The target is a bacterial protein of the carboxymuconolactone decarboxylase family.

Target sequence: MTPYIQELIAIGASVGAHCQPCLTYHVGKAREMGVGEQEIREAVTVGQKVEKGAMSAMRDFSGNLLGSSSQNGSACCSGQASPERKSCCS

The site is mostly helical, combining the target's N-terminal segment with a later stretch of mixed hydrophobic and charged residues. The binder is a helical minibinder of 91 residues.

Starting binder: SSEVEEVFEYAEKAIKEFEKKFPSEEGKKAVEAGEALLDKLREKRDEMENPVLALAMAGAFGAFAQKQISNSGDNAPKALKNAAKNLLEMI

Folding the sequences together gives this model.
């Protein structure tokens, strides 16, 4: 895999990892190699789409773990002994 | 070119490794989605004057699959399938 293609992949990976220093470095490297700005932008967008998929899966996992199965609990909107207004959903 | 094939071979290898790590029904569905993505990207590569987007998508998907293998989380198959679906919607 050539350095040209490696940098485009690294840009997407940096976005997916939420690593600002990584993204800055790899965008800079890509520019030094003559990678076009449109190609860099597309690589960033690819990383965003991958990350969105990962977050969606995590959201499903956490929802199941934290009790999405209790969606019709009658205790919703009751005052809680906890001091804060924890989201009284409705 | 040979660069294009290297990227797709990389991604295909990563999907095969993912399948070995996650042989569940969810893992197999994620692998199927990934293979469908790569097949579509190969078609788009052949239609494009500049295949850079297809290469970036294939490579990023392969790298993501490898990261999911390393993390070994319960959500890895769903994450991979969702990533494949989101990339397919771009094309």
């Amino acid at each position: 895999m050539t350095p040209y293609i490696q940098e485009l992949i690294a840009i997407g990976a940096s976005v997916g990892a939420h690593c600002q220093p990584c993204l800055t470095y790899h965008v800079g490297k890509a520019r030094e190699m003559g990678v076009g700005e449109q190609e860099i932008r597309e690589a960033v967008t690819v990383g965003q789409k991958v990350e969105k998929g990962a977050m969606s899966a995590m959201r499903d996992f956490s929802g199941n773990l934290l009790g999405s199965s209790s969606q019709n609990g009658s205790a919703c909107c009751s005052g809680q002994a906890s001091p804060e207004r924890k989201s009284c959903c409705s | 070119s040979s660069e294009v094939e290297e990227v797709f071979e990389y991604a295909e290898k990563a999907i095969k490794e993912f399948e070995k790590k996650f042989p569940s029904e969810e893992g197999k569905k994620a692998v199927e989605a990934g293979e469908a993505l790569l097949d579509k990207l190969r078609e788009k590569r052949d239609e494009m004057e500049n295949p850079v987007l297809a290469l970036a998508m294939a490579g990023a998907f392969g790298a993501f699959a490898q990261k999911q293998i390393s993390n070994s989380g319960d959500n890895a198959p769903k994450a991979l399938k969702n990533a494949a679906k989101n990339l397919l919607e771009m094309i």

All structures here are computed, and each gain or loss in binding is a prediction rather than a measurement. Every design makes its swaps in the template, the best binder so far.

## Design 1: positions 7 and 83

With valine 7 to tyrosine and alanine 83 to arginine, the modelled interface deteriorates sharply. In the template, Val7 rests against target Met1 and Ala83 against target Val50. The variant cannot be placed reliably, so its contacts are unknown, but either larger side chain could crowd these hydrophobic contacts.

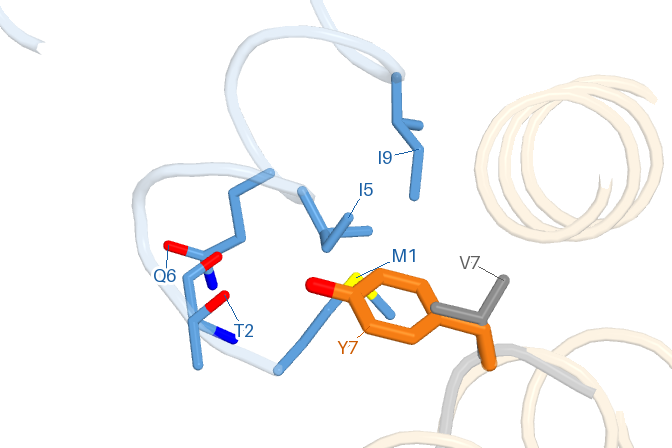
Valine 7 to tyrosine, overlaid on the template's pose, with the old side chain gray, the new one orange, and target Met1, Ile5 and neighbours blue. Only one of the repeated predictions is pictured each time, with dashes for its possible hydrogen bonds; the text goes by what most predictions agree on, which may be fewer bonds.

## Design 2: positions 57 and 90

Swapping methionine 57 to alanine and methionine 90 to isoleucine makes the modelled interface deteriorate. Ala57 still meets target Val46. However, Met90 spans target Thr45, Val46 and Lys49, whereas Ile90 reaches only Lys49. The shorter side chains probably cover this helix less fully.

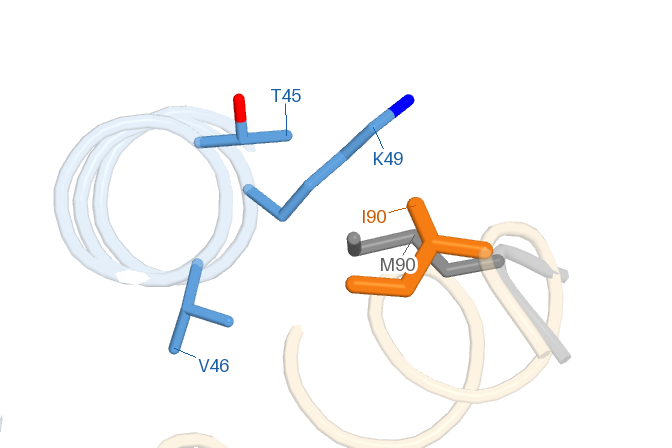
Methionine 90 to isoleucine, beside target Thr45, Val46 and Lys49.

## Design 3: positions 50 and 59

Asparagine 50 to arginine comes with glycine 59 to valine, and the modelled interface deteriorates severely. The template's Asn50 hydrogen-bonds to target Glu39, while Gly59 grazes target Ile9. Arginine might seem a natural partner for glutamate, yet no dependable pose emerges. Either position may lack room.

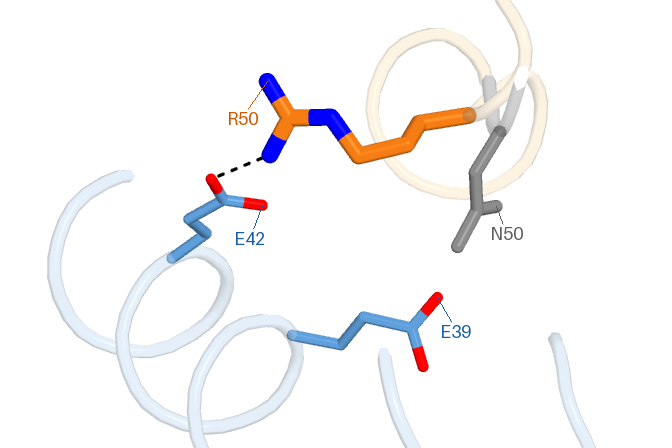
Asparagine 50 to arginine, near target Glu39 and Glu42.

## Design 4: positions 3 and 64

After glutamate 3 to aspartate and phenylalanine 64 to valine, the modelled interface deteriorates greatly. Binder Glu3 hydrogen-bonds to target Thr2, and Phe64 covers target Val50 and Ala54. The variant's placement is uncertain. Losing the broad aromatic ring is a plausible cause, though not an isolated one.

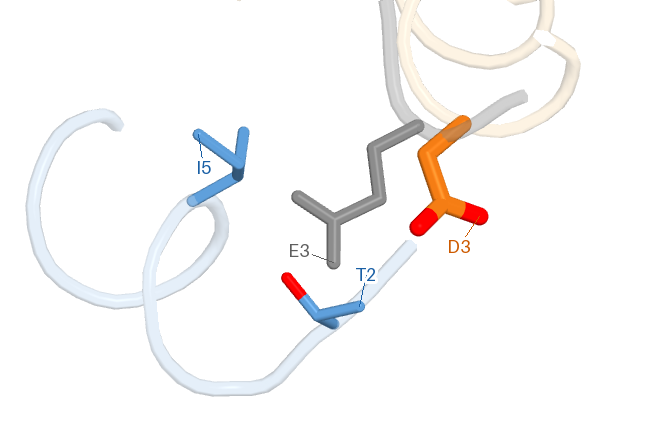
Glutamate 3 to aspartate, overlaid on the template's pose beside target Thr2 and Ile5.

## Design 5: positions 53 and 79

This design pairs leucine 53 to lysine with alanine 79 to glutamate, and the modelled interface deteriorates steeply, leaving no trustworthy pose. Binder Leu53 lies against target Glu42, while Ala79 skims target Gly53, Ala54 and Ala57. Such small residues let helices approach closely, perhaps leaving a carboxylate neither space nor water.

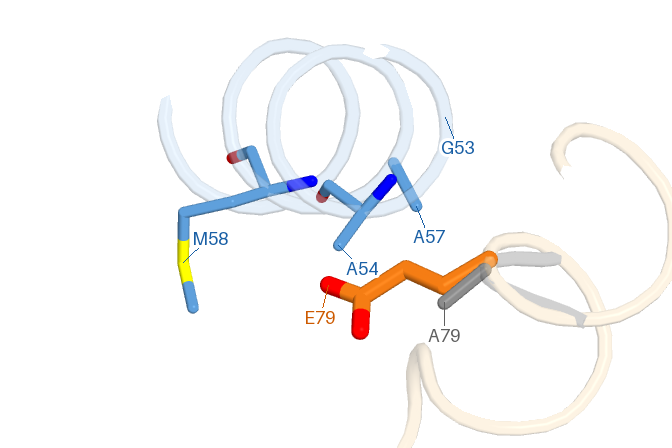
Alanine 79 to glutamate, overlaid on the template's pose near target Gly53, Ala54 and Ala57.

## Design 6: positions 50 and 74

With asparagine 50 to serine and aspartate 74 to proline, the modelled interface improves. Both sit in binder loops. Ser50 gives up the hydrogen bond to target Glu39, and Pro74 keeps the contact with target Phe61. Proline may stiffen its loop and suit the aromatic ring better than a charge, but the contacts alone do not explain the gain. Both swaps enter the template.

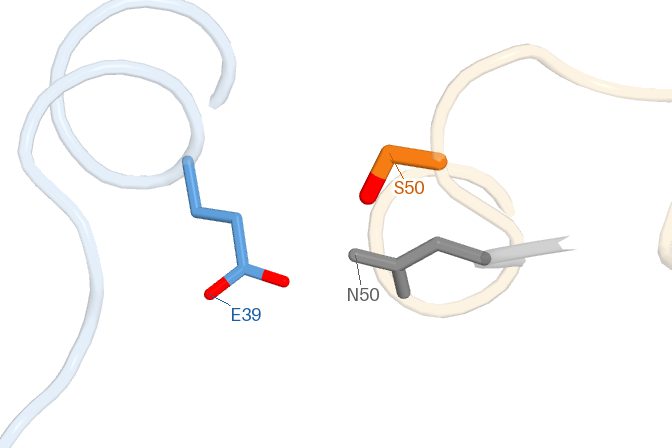
Asparagine 50 to serine, beside target Glu39.

## Design 7: positions 52 and 57

Changing valine 52 to tyrosine and methionine 57 to leucine makes the modelled interface deteriorate badly. From the binder's third helix, Val52 contacts target Ile5 and Met57 contacts target Val46. Without a reliable new pose, tyrosine's bulk and leucine's branching both remain suspects.

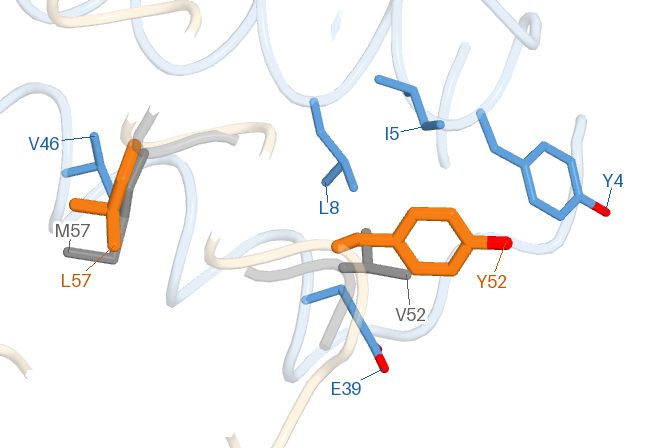
Valine 52 to tyrosine and methionine 57 to leucine, among target Tyr4, Ile5, Leu8, Glu39 and Val46.

## Design 8: positions 3 and 74

Here glutamate 3 to isoleucine accompanies proline 74 to lysine, and the modelled interface deteriorates drastically, with the binder's position unresolved. The template's Glu3 hydrogen-bonds to both backbone and side chain of target Thr2, which isoleucine's side chain cannot do. Lysine would also put a flexible, charged group beside target Phe61.

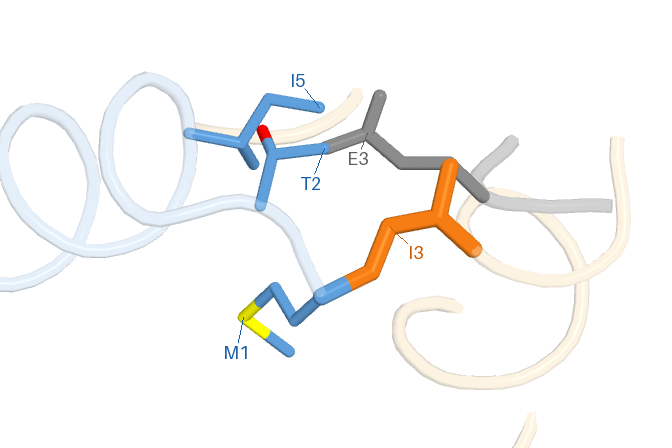
Glutamate 3 to isoleucine, near target Met1, Thr2 and Ile5.

## Design 9: positions 50 and 79

On swapping serine 50 to arginine and alanine 79 to tyrosine, the modelled interface deteriorates heavily. Binder Ser50 brushes target Glu39, and Ala79 sits against target Ala54. No convincing pose results, as with the earlier large replacements at these positions. That suggests limited space, although each came with a second swap.

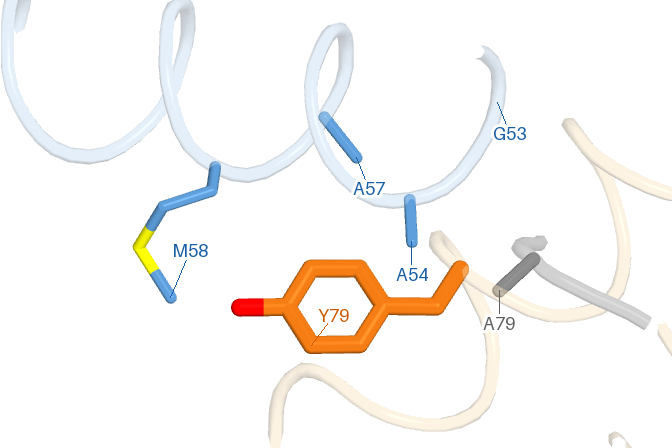
Alanine 79 to tyrosine, facing target Gly53, Ala54, Ala57 and Met58.

## Design 10: positions 52 and 75

Valine 52 to threonine joins asparagine 75 to aspartate, and the modelled interface improves. Threonine is shaped like valine but carries a hydroxyl, and Thr52 keeps target Ile5 while hydrogen-bonding to target Glu39. Asp75 retains target Ala57 but loses its packing against Phe61, and binder Glu49 now lies near the like-charged target Glu42. The new bond may outweigh these apparent costs. Both swaps are kept.

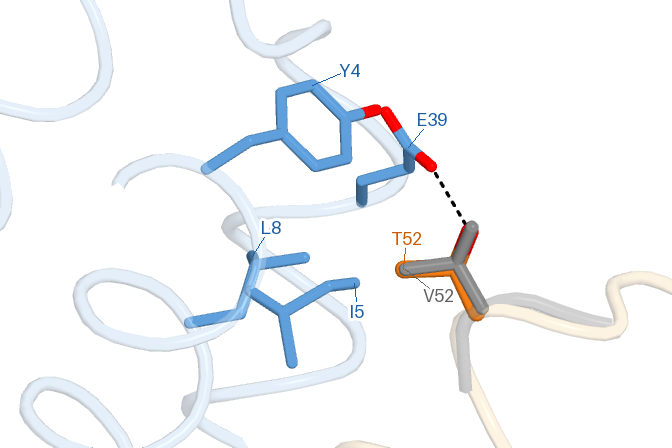
Valine 52 to threonine, among target Tyr4, Ile5, Leu8 and Glu39.

## Design 11: positions 79 and 83

With alanine 79 to glutamine and alanine 83 to methionine, the modelled interface deteriorates sharply. These alanines face the target helix from Val50 to Ala57. Even uncharged replacements leave the pose in doubt, pointing to size as the likely difficulty.

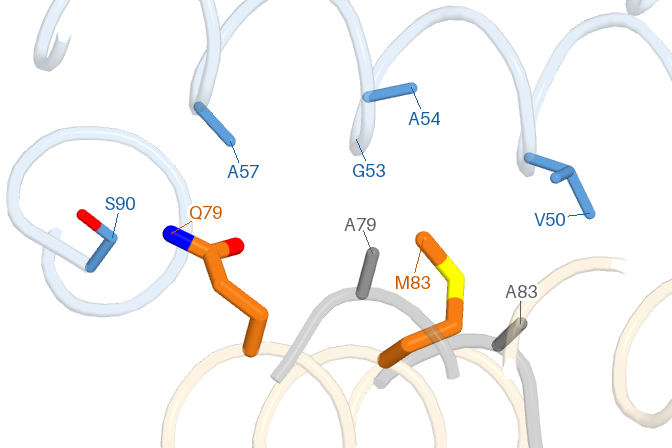
Alanine 79 to glutamine and alanine 83 to methionine, opposite target Val50, Gly53, Ala54 and Ala57.

## Design 12: positions 60 and 86

Following alanine 60 to valine and asparagine 86 to glutamate, the modelled interface improves. Ala60 hardly reaches target Ile9 and Val46, whereas Val60 presses against both and against target Gly12, apparently filling a hydrophobic gap. Glu86 trades a hydrogen bond to the backbone of target Lys49 for a salt bridge with target Lys52. The pair is carried forward.

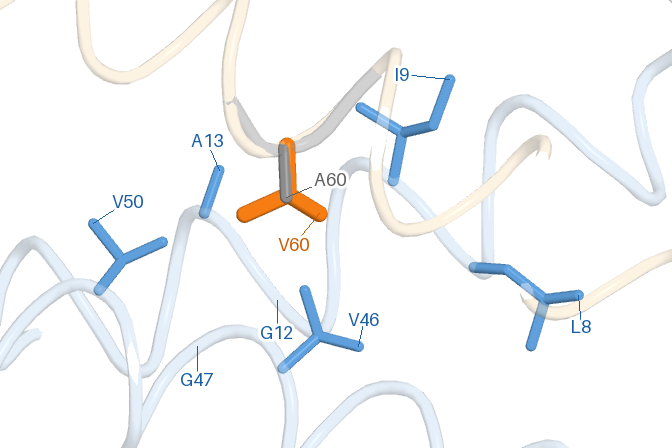
Alanine 60 to valine, surrounded by target residues including Ile9, Gly12 and Val46.

## Design 13: positions 7 and 50

When valine 7 to isoleucine is combined with serine 50 to lysine, the modelled interface deteriorates greatly. Ile7 keeps target Met1 and adds Ile5, while Lys50, like the serine, makes only glancing contacts around target Glu42. These contacts do not explain the loss, though every design with a long, positive residue at binder position 50 has fared poorly.

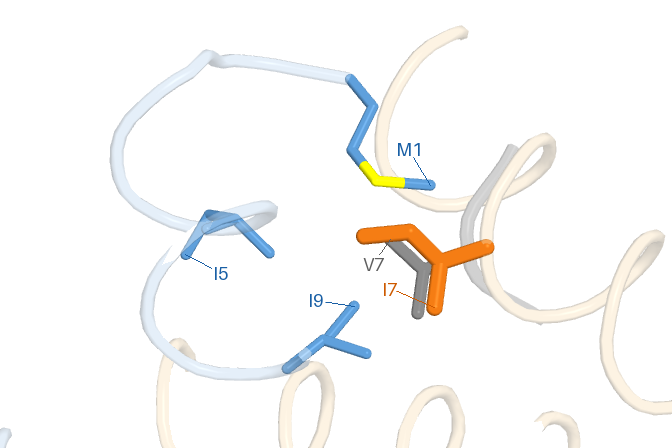
Valine 7 to isoleucine, beside target Met1, Ile5 and Ile9.

## Design 14: positions 53 and 55

The swaps are leucine 53 to asparagine and leucine 55 to methionine, and the modelled interface deteriorates. Asn53 largely loses leucine's contact with target Glu42, while Met55 stays on target Ile5. Reduced packing or methionine's extra flexibility could be responsible.

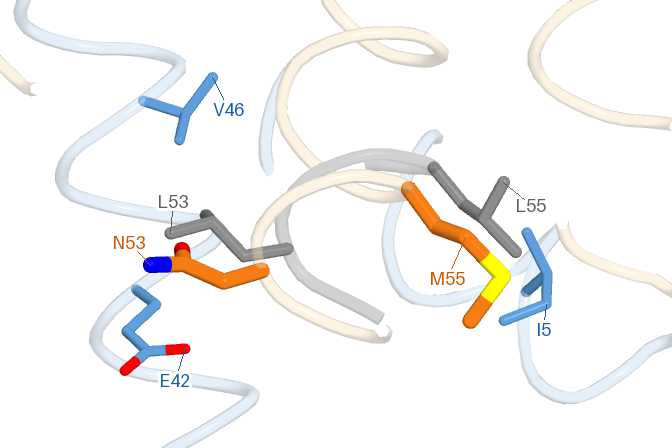
Leucine 53 to asparagine and leucine 55 to methionine, near target Ile5, Glu42 and Val46.

## Design 15: positions 3 and 86

Glutamate 3 to aspartate and glutamate 86 to asparagine leave the modelled interface essentially unchanged, and the template stands. Asp3 preserves the hydrogen bonds to target Thr2 but loses target Ile5. Asn86 exchanges the salt bridge for its former bond to target Lys49. Unless the effects cancel, both positions tolerate these alternatives, which suggests that losing binder Phe64 mattered more in design 4.

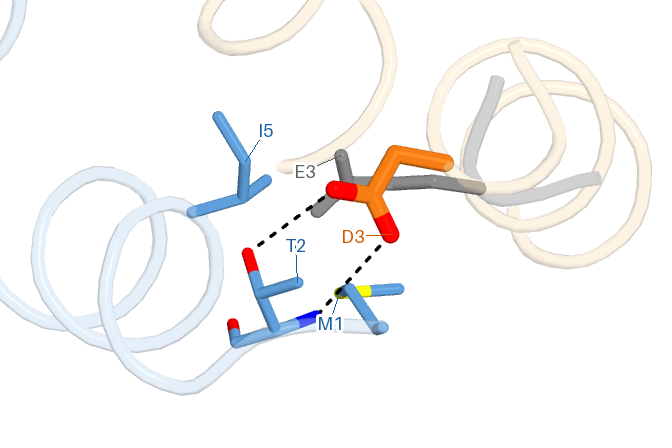
Glutamate 3 to aspartate, beside target Met1, Thr2 and Ile5.

## Design 16: positions 55 and 75

With leucine 55 to valine and aspartate 75 to alanine, the modelled interface deteriorates. Val55 still meets target Ile5, and Ala75 settles more closely on target Ala57 and Phe61. Elsewhere, binder Val7 and Lys67 gain contacts with target Ile9 and Gly16 respectively, while binder Lys78 leaves target Asp60. These mixed changes offer no clear cause.

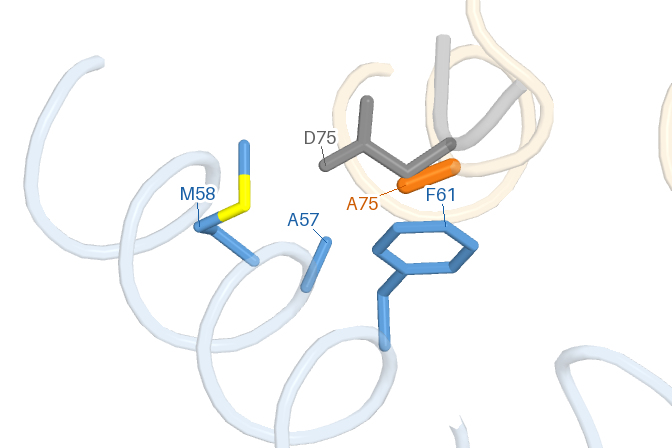
Aspartate 75 to alanine, near target Ala57, Met58 and Phe61.

## Design 17: positions 35 and 56

After glutamate 35 to lysine and alanine 56 to valine, the modelled interface improves. Ala56 only grazes target Val46, whereas Val56 nestles against target Leu8 and Ala43. Binder position 35 makes no lasting target contact either way, so added packing is the likelier explanation, although a charge effect remains possible. Both swaps are retained.

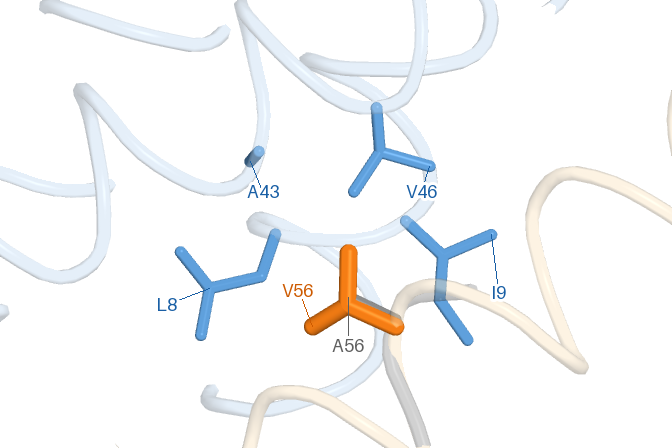
Alanine 56 to valine, among target Leu8, Ile9, Ala43 and Val46.

## What the target asks of a binder

Design 17 is the best overall, with predicted binding far better than at the start. It accumulates the swaps of designs 6, 10, 12 and 17.

Final binder: SSEVEEVFEYAEKAIKEFEKKFPSEEGKKAVEAGKALLDKLREKRDEMESPTLALVMAGVFGAFAQKQISNSGPDAPKALKNAAKELLEMI

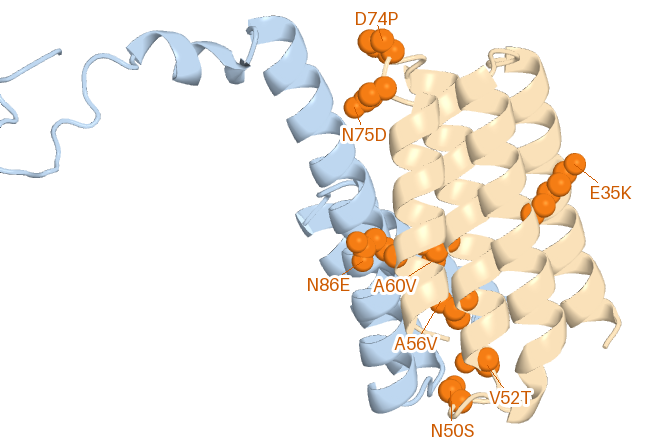
The final complex, with the target pale blue, the binder pale orange, and side chains that differ from the start as orange spheres.

The predictions favor a closely fitted hydrophobic centre. On the binder's third helix, Leu55, Val56, Met57, Val60 and Phe64 cover a target surface built around Ile5, Leu8, Ile9, Val46 and Val50. Binder Leu87 and Met90 extend that cover from the fourth helix, while Val7 and Tyr10 meet target Met1 and Pro74 meets target Phe61.

At the rim, they favor matched polar partners: an acidic residue at binder position 3 for target Thr2, threonine at 52 for target Glu39, and glutamate or asparagine at 86 for target Lys52 or Lys49. In the final model, binder Ser50 also hydrogen-bonds to target Glu42, Asp75 and Asn82 bond to the target backbone, and Lys78 forms a salt bridge with target Asp60.

The predictions disfavor enlarging binder Ala79 or Ala83, placing long positive residues at 50 or bulky rings at 7 or 52, and shortening Phe64 or Met90. Because the swaps come in pairs, these individual preferences remain inferences. Modest growth appears welcome at binder positions 56 and 60, while side chains facing the target helix at 79 and 83 are best kept small.